A nanobody against an HPr domain-containing protein from Leptotrichiaceae

The surface covered by the nanobody centered on a short helix of the target, an HPr domain-containing protein from Leptotrichiaceae. This helix presented isoleucine and leucine alongside threonine, lysine and serine. A histidine-bearing loop and another helix lay to one side, and largely polar strands to the other. The structures and binding effects described here all came from computation, and none was measured.

Target sequence: MVSKSLTFNGPQGMHARPAGALVKKAKEFESKIELVYNGNSFNAKAITKLLSAGIKSGAEITVTADGPDEEKALESVSEFISNIVD

Starting nanobody: QWQLVESGGGLVQAGGSLRLSCTASGFTFRIGVMGWYRQTAGNEREWVAFITRRGEIVYADSVKGRFTISRDNAKNTVYLQMNSLKPEDTAVYYCAAYLPGVSGSSDDDADYWGQGTPVTVSS

Here is the predicted structure of the unmutated complex.
């Protein structure tokens, strides 16, 4: 398992548009991918969990990846989140 | 004590419309995401549409442009307007509700489920 902490800067939080795009990106990988926020883990492949997480702009989150492609998954998903402008 | 109560299902011909509703009753706490799943015989439940308390909406690709979800937070009620119905929309439709900030591993890991309301679309 690998992890990376980052600041989520989506200006309207983890709303439907960035959440849907993140789910699509995360589903490219076999690894289990989670966002950790406020001590709770949310599956990045589950749109309803991302929408219900309450992740706001400026939130500190940790991305975790655990599986056969975990390093590629972590790198790709973290870069994707860092580039969210929506 | 608490429950999700669905209504509005039934039999309709292809091209027709139905409006489902789901009311959360007996809840003393905030509900974050509400929405709809459907299940056909012999298959897993698939999500259809979800709406957040703030009105953010997600649709499954198979229903985009035909279904509209809306929400009345004062009544704790979610609605699904289903237009241009097709025989493949035939399923039992389940209301689902999610508490804010609760950890979970999958979409079908909703905190609360309704009993289901059958929809049949005949050709």

Numbering runs sequentially along each chain and follows no antibody scheme. Each mutant was made from the working design, meaning the best so far, and compared with it. All mutations were in the binder.

Asp107→Tyr, in CDR3, was predicted to impair binding. Neither the starting nanobody nor this mutant could be placed reliably on the target, so contacts offered no explanation.

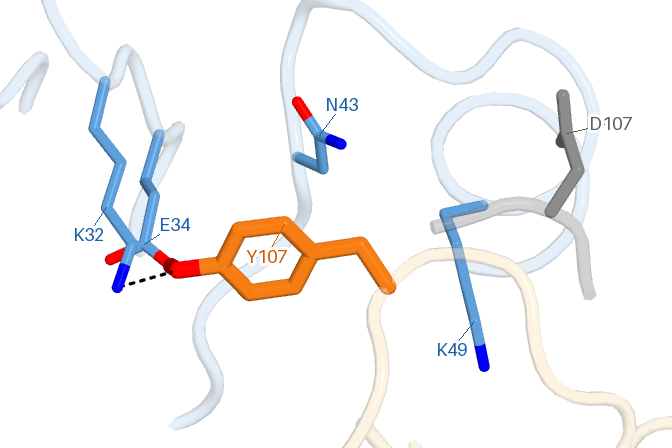
Asp107→Tyr near target Lys32, Glu34, Asn43 and Lys49, with the old binder laid onto the new pose (old side chain gray, new orange, target residues blue). Here and below, any dashes link polar atoms that lie close in one sampled model; the text goes by what most predictions agree on, which may be fewer bonds.

Tyr98→Phe + Gly104→Pro underperformed in silico. The pair removed a hydroxyl and restricted the CDR3 backbone, but the binding geometry stayed uncertain and neither mutation could be blamed individually.

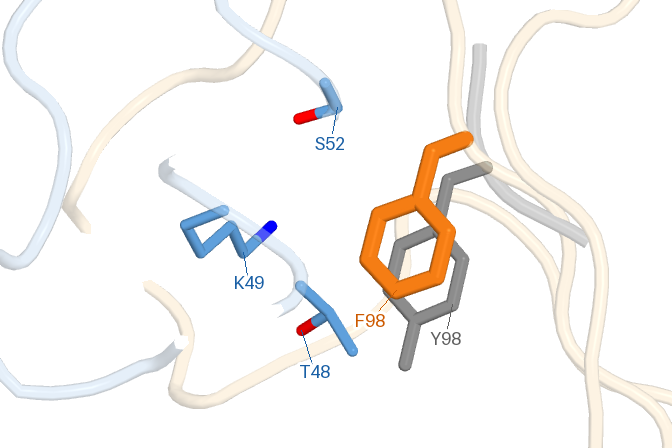
Tyr98→Phe beside target Thr48, Lys49 and Ser52.

Thr52→Phe + Gly104→Ala was disfavored by the calculation. It added an aromatic ring to CDR2 and a methyl group to CDR3, again without a dependable complex to interpret.

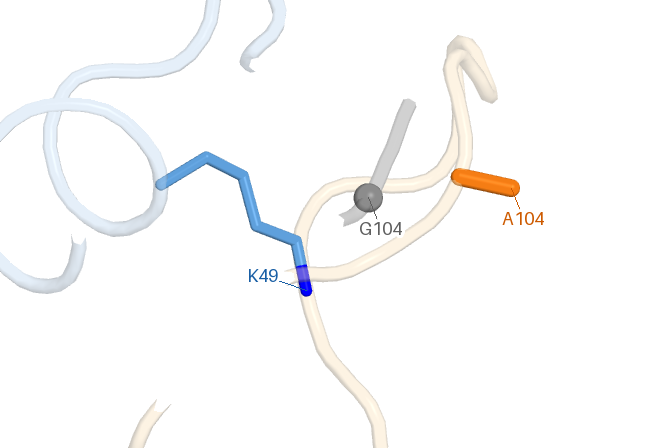
Gly104→Ala with target Lys49.

Ile57→Phe + Val102→Leu was expected to be a weaker binder. Larger hydrophobic side chains in CDR2 and CDR3 left the nanobody's placement unresolved.

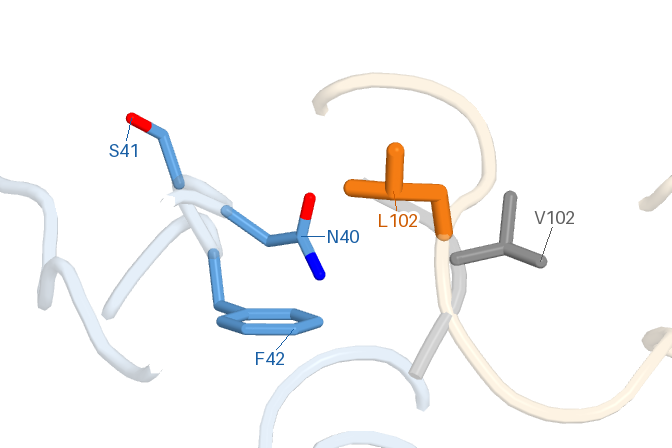
Val102→Leu near target Asn40, Ser41 and Phe42.

Val58→Asn was predicted to be harmful. A polar amide replaced a small hydrophobic group in CDR2, with no trustworthy contacts to show why that mattered. The starting sequence remained the working design.

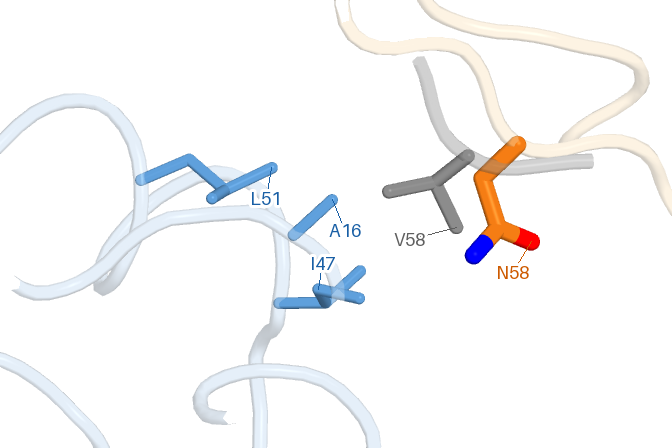
Val58→Asn with target Ala16, Ile47 and Leu51.

Tyr98→Gln was predicted to improve binding and was carried forward. The nanobody now adopted a well-defined position, with Gln98 of CDR3 lying against Thr48, Lys49 and Ser52 on the target's short helix. Glutamine is slimmer and more flexible than tyrosine, and it plausibly fitted this polar patch better than a rigid ring.

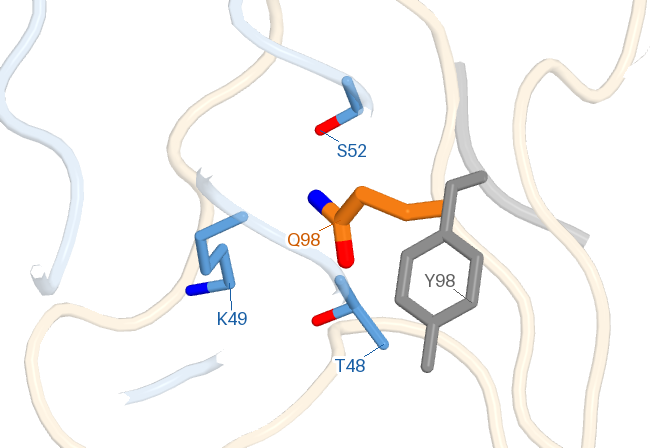
Tyr98→Gln beside target Thr48, Lys49 and Ser52.

Asp107→Tyr, now in the Gln98 background, was predicted to be harmless but brought no gain. Asp107 had formed a salt bridge with target Lys32. The tyrosine instead rested on target Lys32, Glu34 and Asn43, and hydrogen-bonded to Asn43 and the backbone of Ile33. Binder Ser105 meanwhile lost a backbone hydrogen bond to target Lys49. Gains and losses apparently cancelled, and the mutation was not kept.

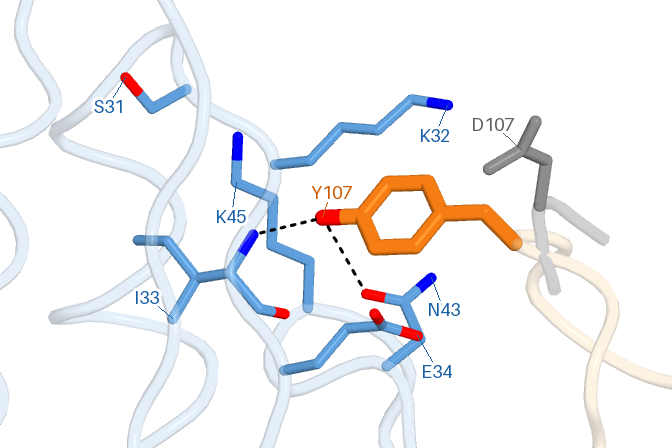
Asp107→Tyr among target Lys32, Ile33, Glu34 and Asn43.

Val33→Asn + Ser103→Leu was strongly disfavored by the calculation. Val33 in CDR1 had sat against target Leu51 and Ser52, while Ser103 in CDR3 had met target Phe42 and made a backbone hydrogen bond to Lys49. The mutant could no longer be positioned with confidence. An amide beside the target's leucine may have been costly to bury, or the new leucine may have crowded CDR3, but the effects were not separated.

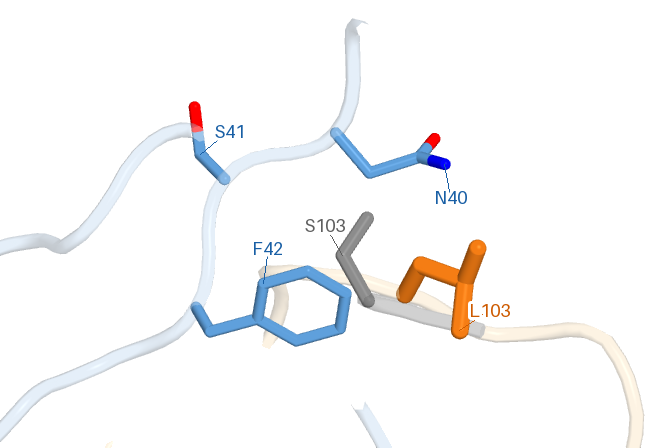
Ser103→Leu near target Asn40, Ser41 and Phe42.

Glu56→Thr + Asp107→Asn underperformed in silico. Glu56 in CDR2 had leaned on target His15, whereas the shorter threonine only grazed Ala16. Neutral Asn107 kept just a faint contact with target Lys32 in place of the salt bridge. Either loss could have accounted for the result.

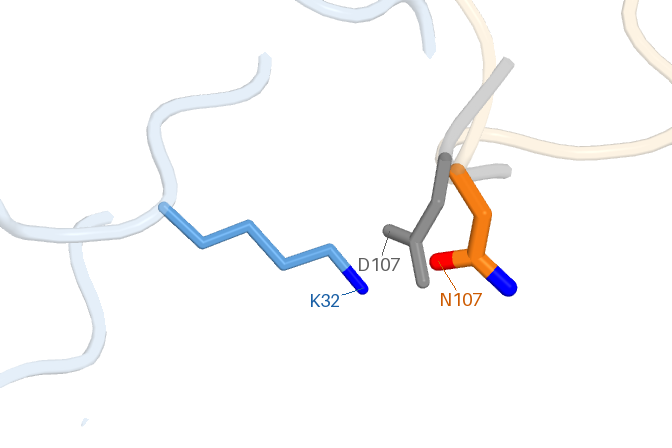
Asp107→Asn with target Lys32.

Ser103→Gly + Asp107→Tyr outperformed the working design in silico and replaced it. Gly103 gave up the serine's contacts and only brushed target Asn40, Ser41 and Phe42. Tyr107 again traded the salt bridge for a seat across target Lys32, Glu34 and Asn43, with hydrogen bonds to Ile33 and Asn43. Backbone hydrogen bonds also shifted: binder Ser106 took over from Ser105 at target Lys49, and binder Asp108 reached target Asn43. Since the tyrosine alone had been neutral, the glycine appeared to make the difference, perhaps by letting the loop settle around the ring.

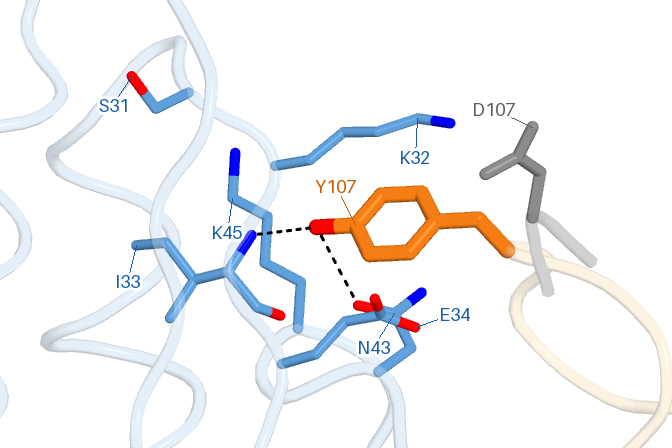
Asp107→Tyr with target Lys32, Ile33, Glu34 and Asn43.

Gln98→Tyr, a return to the starting residue, was predicted to impair binding severely. The tyrosine still met target Thr48 and Lys49, and even hydrogen-bonded to Thr48, but lost glutamine's contact with Ser52. Some contacts appeared elsewhere, including binder Val33 with target Ser52. However, binder Trp47 and Phe50 both came away from target Ile47, and binder Asp61 lost its salt bridge to target Lys24. The bulky ring seemed to shift the nanobody at a cost that a local hydrogen bond could not repay, and Gln98 stayed.

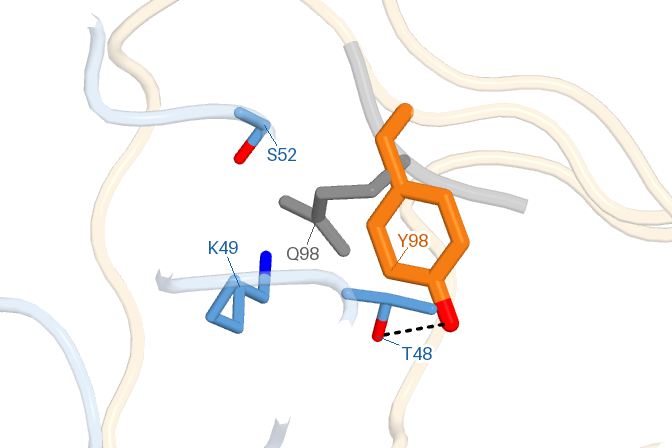
Gln98→Tyr beside target Thr48, Lys49 and Ser52.

Pro100→Glu + Gly104→Pro was predicted to be helpful, and both mutations were kept. Pro100 had skimmed target Ser52, and Glu100 had no lasting partner in this model. Position 104 exchanged a marginal contact with target Lys49 for one with Asn40. Binder Tyr107 replaced Asp108 in backbone hydrogen bonding to target Asn43, and binder Gly101 lost its backbone bond to target Ser52. These contacts did not explain the gain, though relocating the proline may have favored a suitable CDR3 shape.

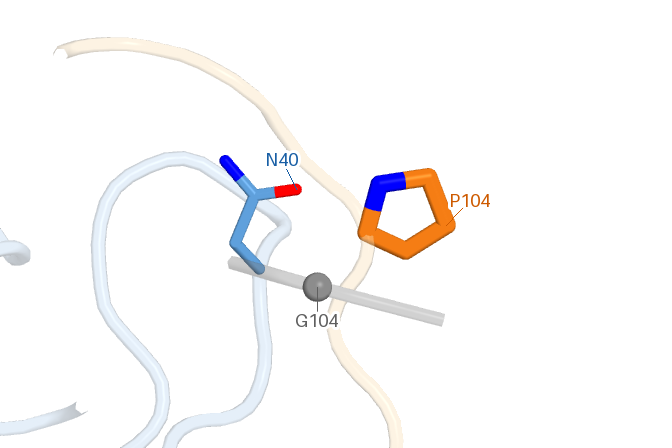
Gly104→Pro near target Asn40, with the old binder laid onto the new pose.

Arg54→Gly + Ile57→Thr left predicted binding about the same and was not adopted. In CDR2, position 54 had no persistent target contact before or after, and position 57 stayed at the fringe of target Ala16, so little seemed to depend on either side chain.

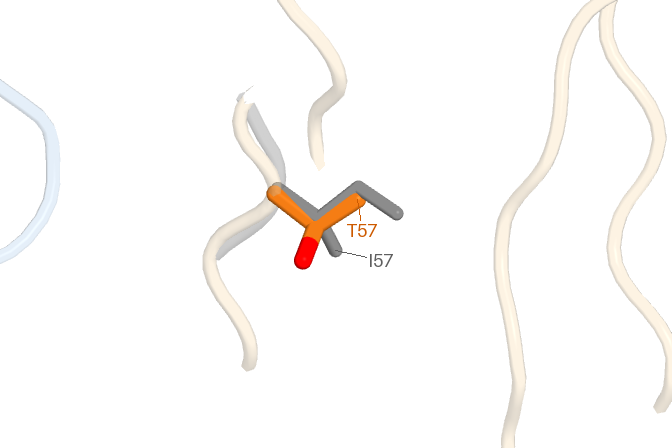
Ile57→Thr, with no target residue close enough to draw.

Arg53→Ser + Arg54→Gly was neither favored nor disfavored by the calculation. Neither position engaged the target steadily in either form, although binder Val58 moved from target Ile47 to Ala16. The positive charges appeared dispensable, and the working design was unchanged.

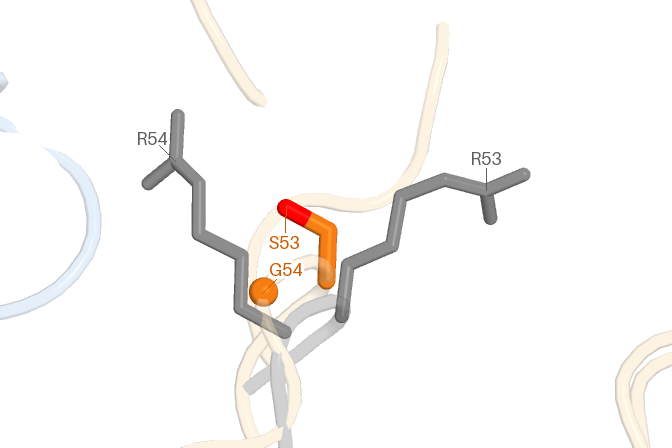
Arg53→Ser + Arg54→Gly, with no target residue within drawing range.

Arg53→Ser alone was predicted to be harmless, with no advantage, and was set aside. The serine, like the arginine, had no stable target partner, and binder Val58 lost contact with target Ile47 at no evident cost.

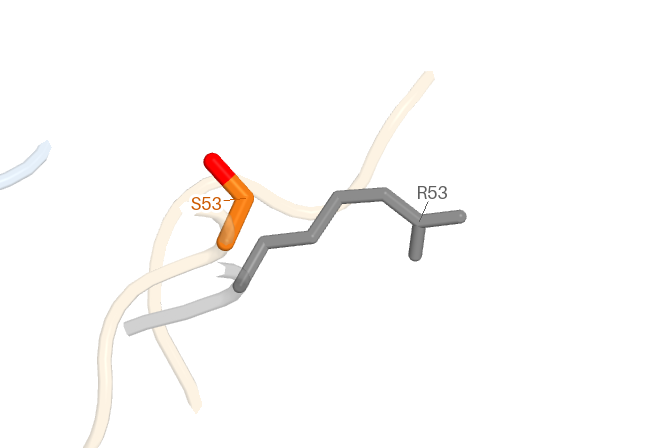
Arg53→Ser, with no target residue near enough to show.

Tyr107→Asp + Ala110→Asp was expected to be a much weaker binder. Tyr107 had spanned target Lys32, Glu34 and Asn43, and Ala110 had nestled against target Thr48. The mutant had no reliable placement at all. Aspartate at 107 had been compatible with a defined complex earlier, which cast suspicion on the new charge beside Thr48, but the remodelled loop might also have come to depend on the tyrosine.

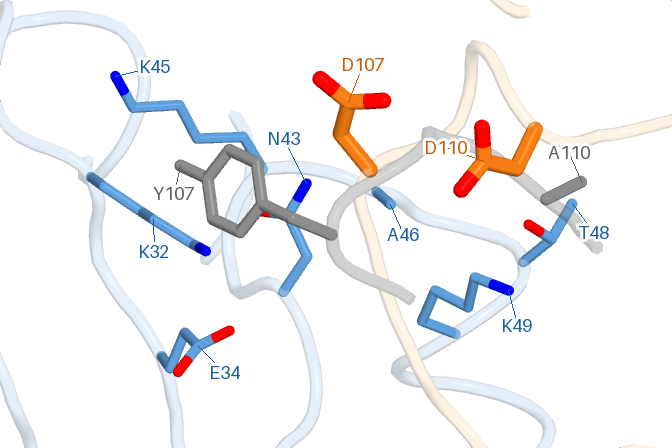
Tyr107→Asp + Ala110→Asp with target Lys32, Glu34, Asn43, Thr48 and Lys49.

Gly32→Ala + Arg53→Ser was predicted to improve binding and was adopted. Neither position held a steady contact before or after. Elsewhere, binder Val33 gained contact with target Ser52, framework Tyr37 hydrogen-bonded to target Thr48, and binder Val58 moved from target Ile47 to Ala16. Because Arg53→Ser alone had been neutral, Ala32 was the likely cause, by itself or together with the serine. It may have acted indirectly by steadying CDR1 next to Val33.

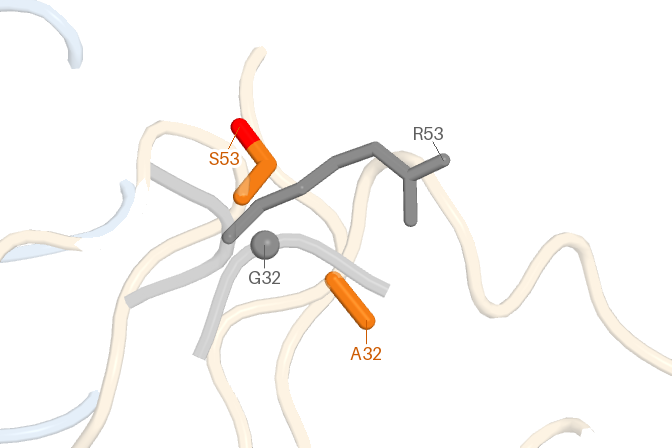
Gly32→Ala + Arg53→Ser, with no target residue close enough to draw.

That mutant was the best design overall, with a confidently modelled interface, and it far outperformed the starting nanobody in silico. It carried Gly32→Ala + Arg53→Ser + Tyr98→Gln + Pro100→Glu + Ser103→Gly + Gly104→Pro + Asp107→Tyr.

Final sequence: QWQLVESGGGLVQAGGSLRLSCTASGFTFRIAVMGWYRQTAGNEREWVAFITSRGEIVYADSVKGRFTISRDNAKNTVYLQMNSLKPEDTAVYYCAAQLEGVGPSSYDDADYWGQGTPVTVSS

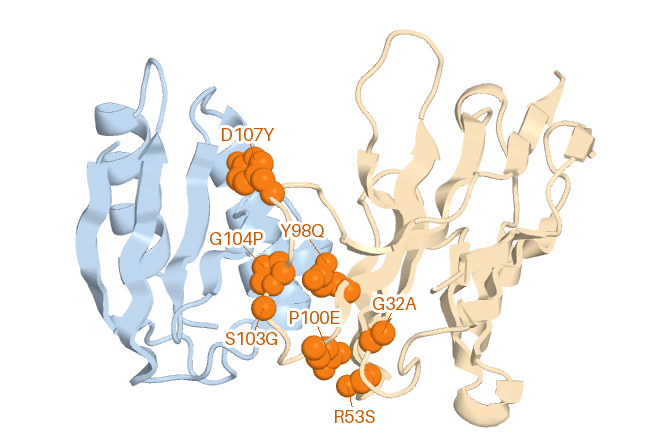
The whole final complex, with the target pale blue, the binder pale orange and side chains that differ from the start as orange spheres.

The predictions favored a binder fitted closely to the target's short helix. The clearest preference was for a slim, polar glutamine at binder position 98, against target Thr48, Lys49 and Ser52. Around it in the final model, binder Tyr37 and the small Ala110 met Thr48, Glu100 and Gly101 met Ser52, and Lys49 received a salt bridge from Asp111 and hydrogen bonds from the CDR3 backbone. The helix's hydrophobic side was covered by binder Trp47 and Phe50 at target Ile47, and by binder Val33 and Thr52 at target Leu51. At the edges, binder Glu56 reached target His15 and Ala16, and binder Asp61 paired with target Lys24. Most of these supporting residues were never varied alone.

Over the target's strands, the calculation favored tyrosine at binder position 107 once it was accompanied by Gly103. It also favored Glu100 with Pro104, and Ala32 with Ser53, probably for their effects on loop shape. It argued against tyrosine at 98 and, on the evidence of paired mutations only, against a polar residue at 33 with a bulky one at 103, threonine at 56 with asparagine at 107, and aspartates at both 107 and 110.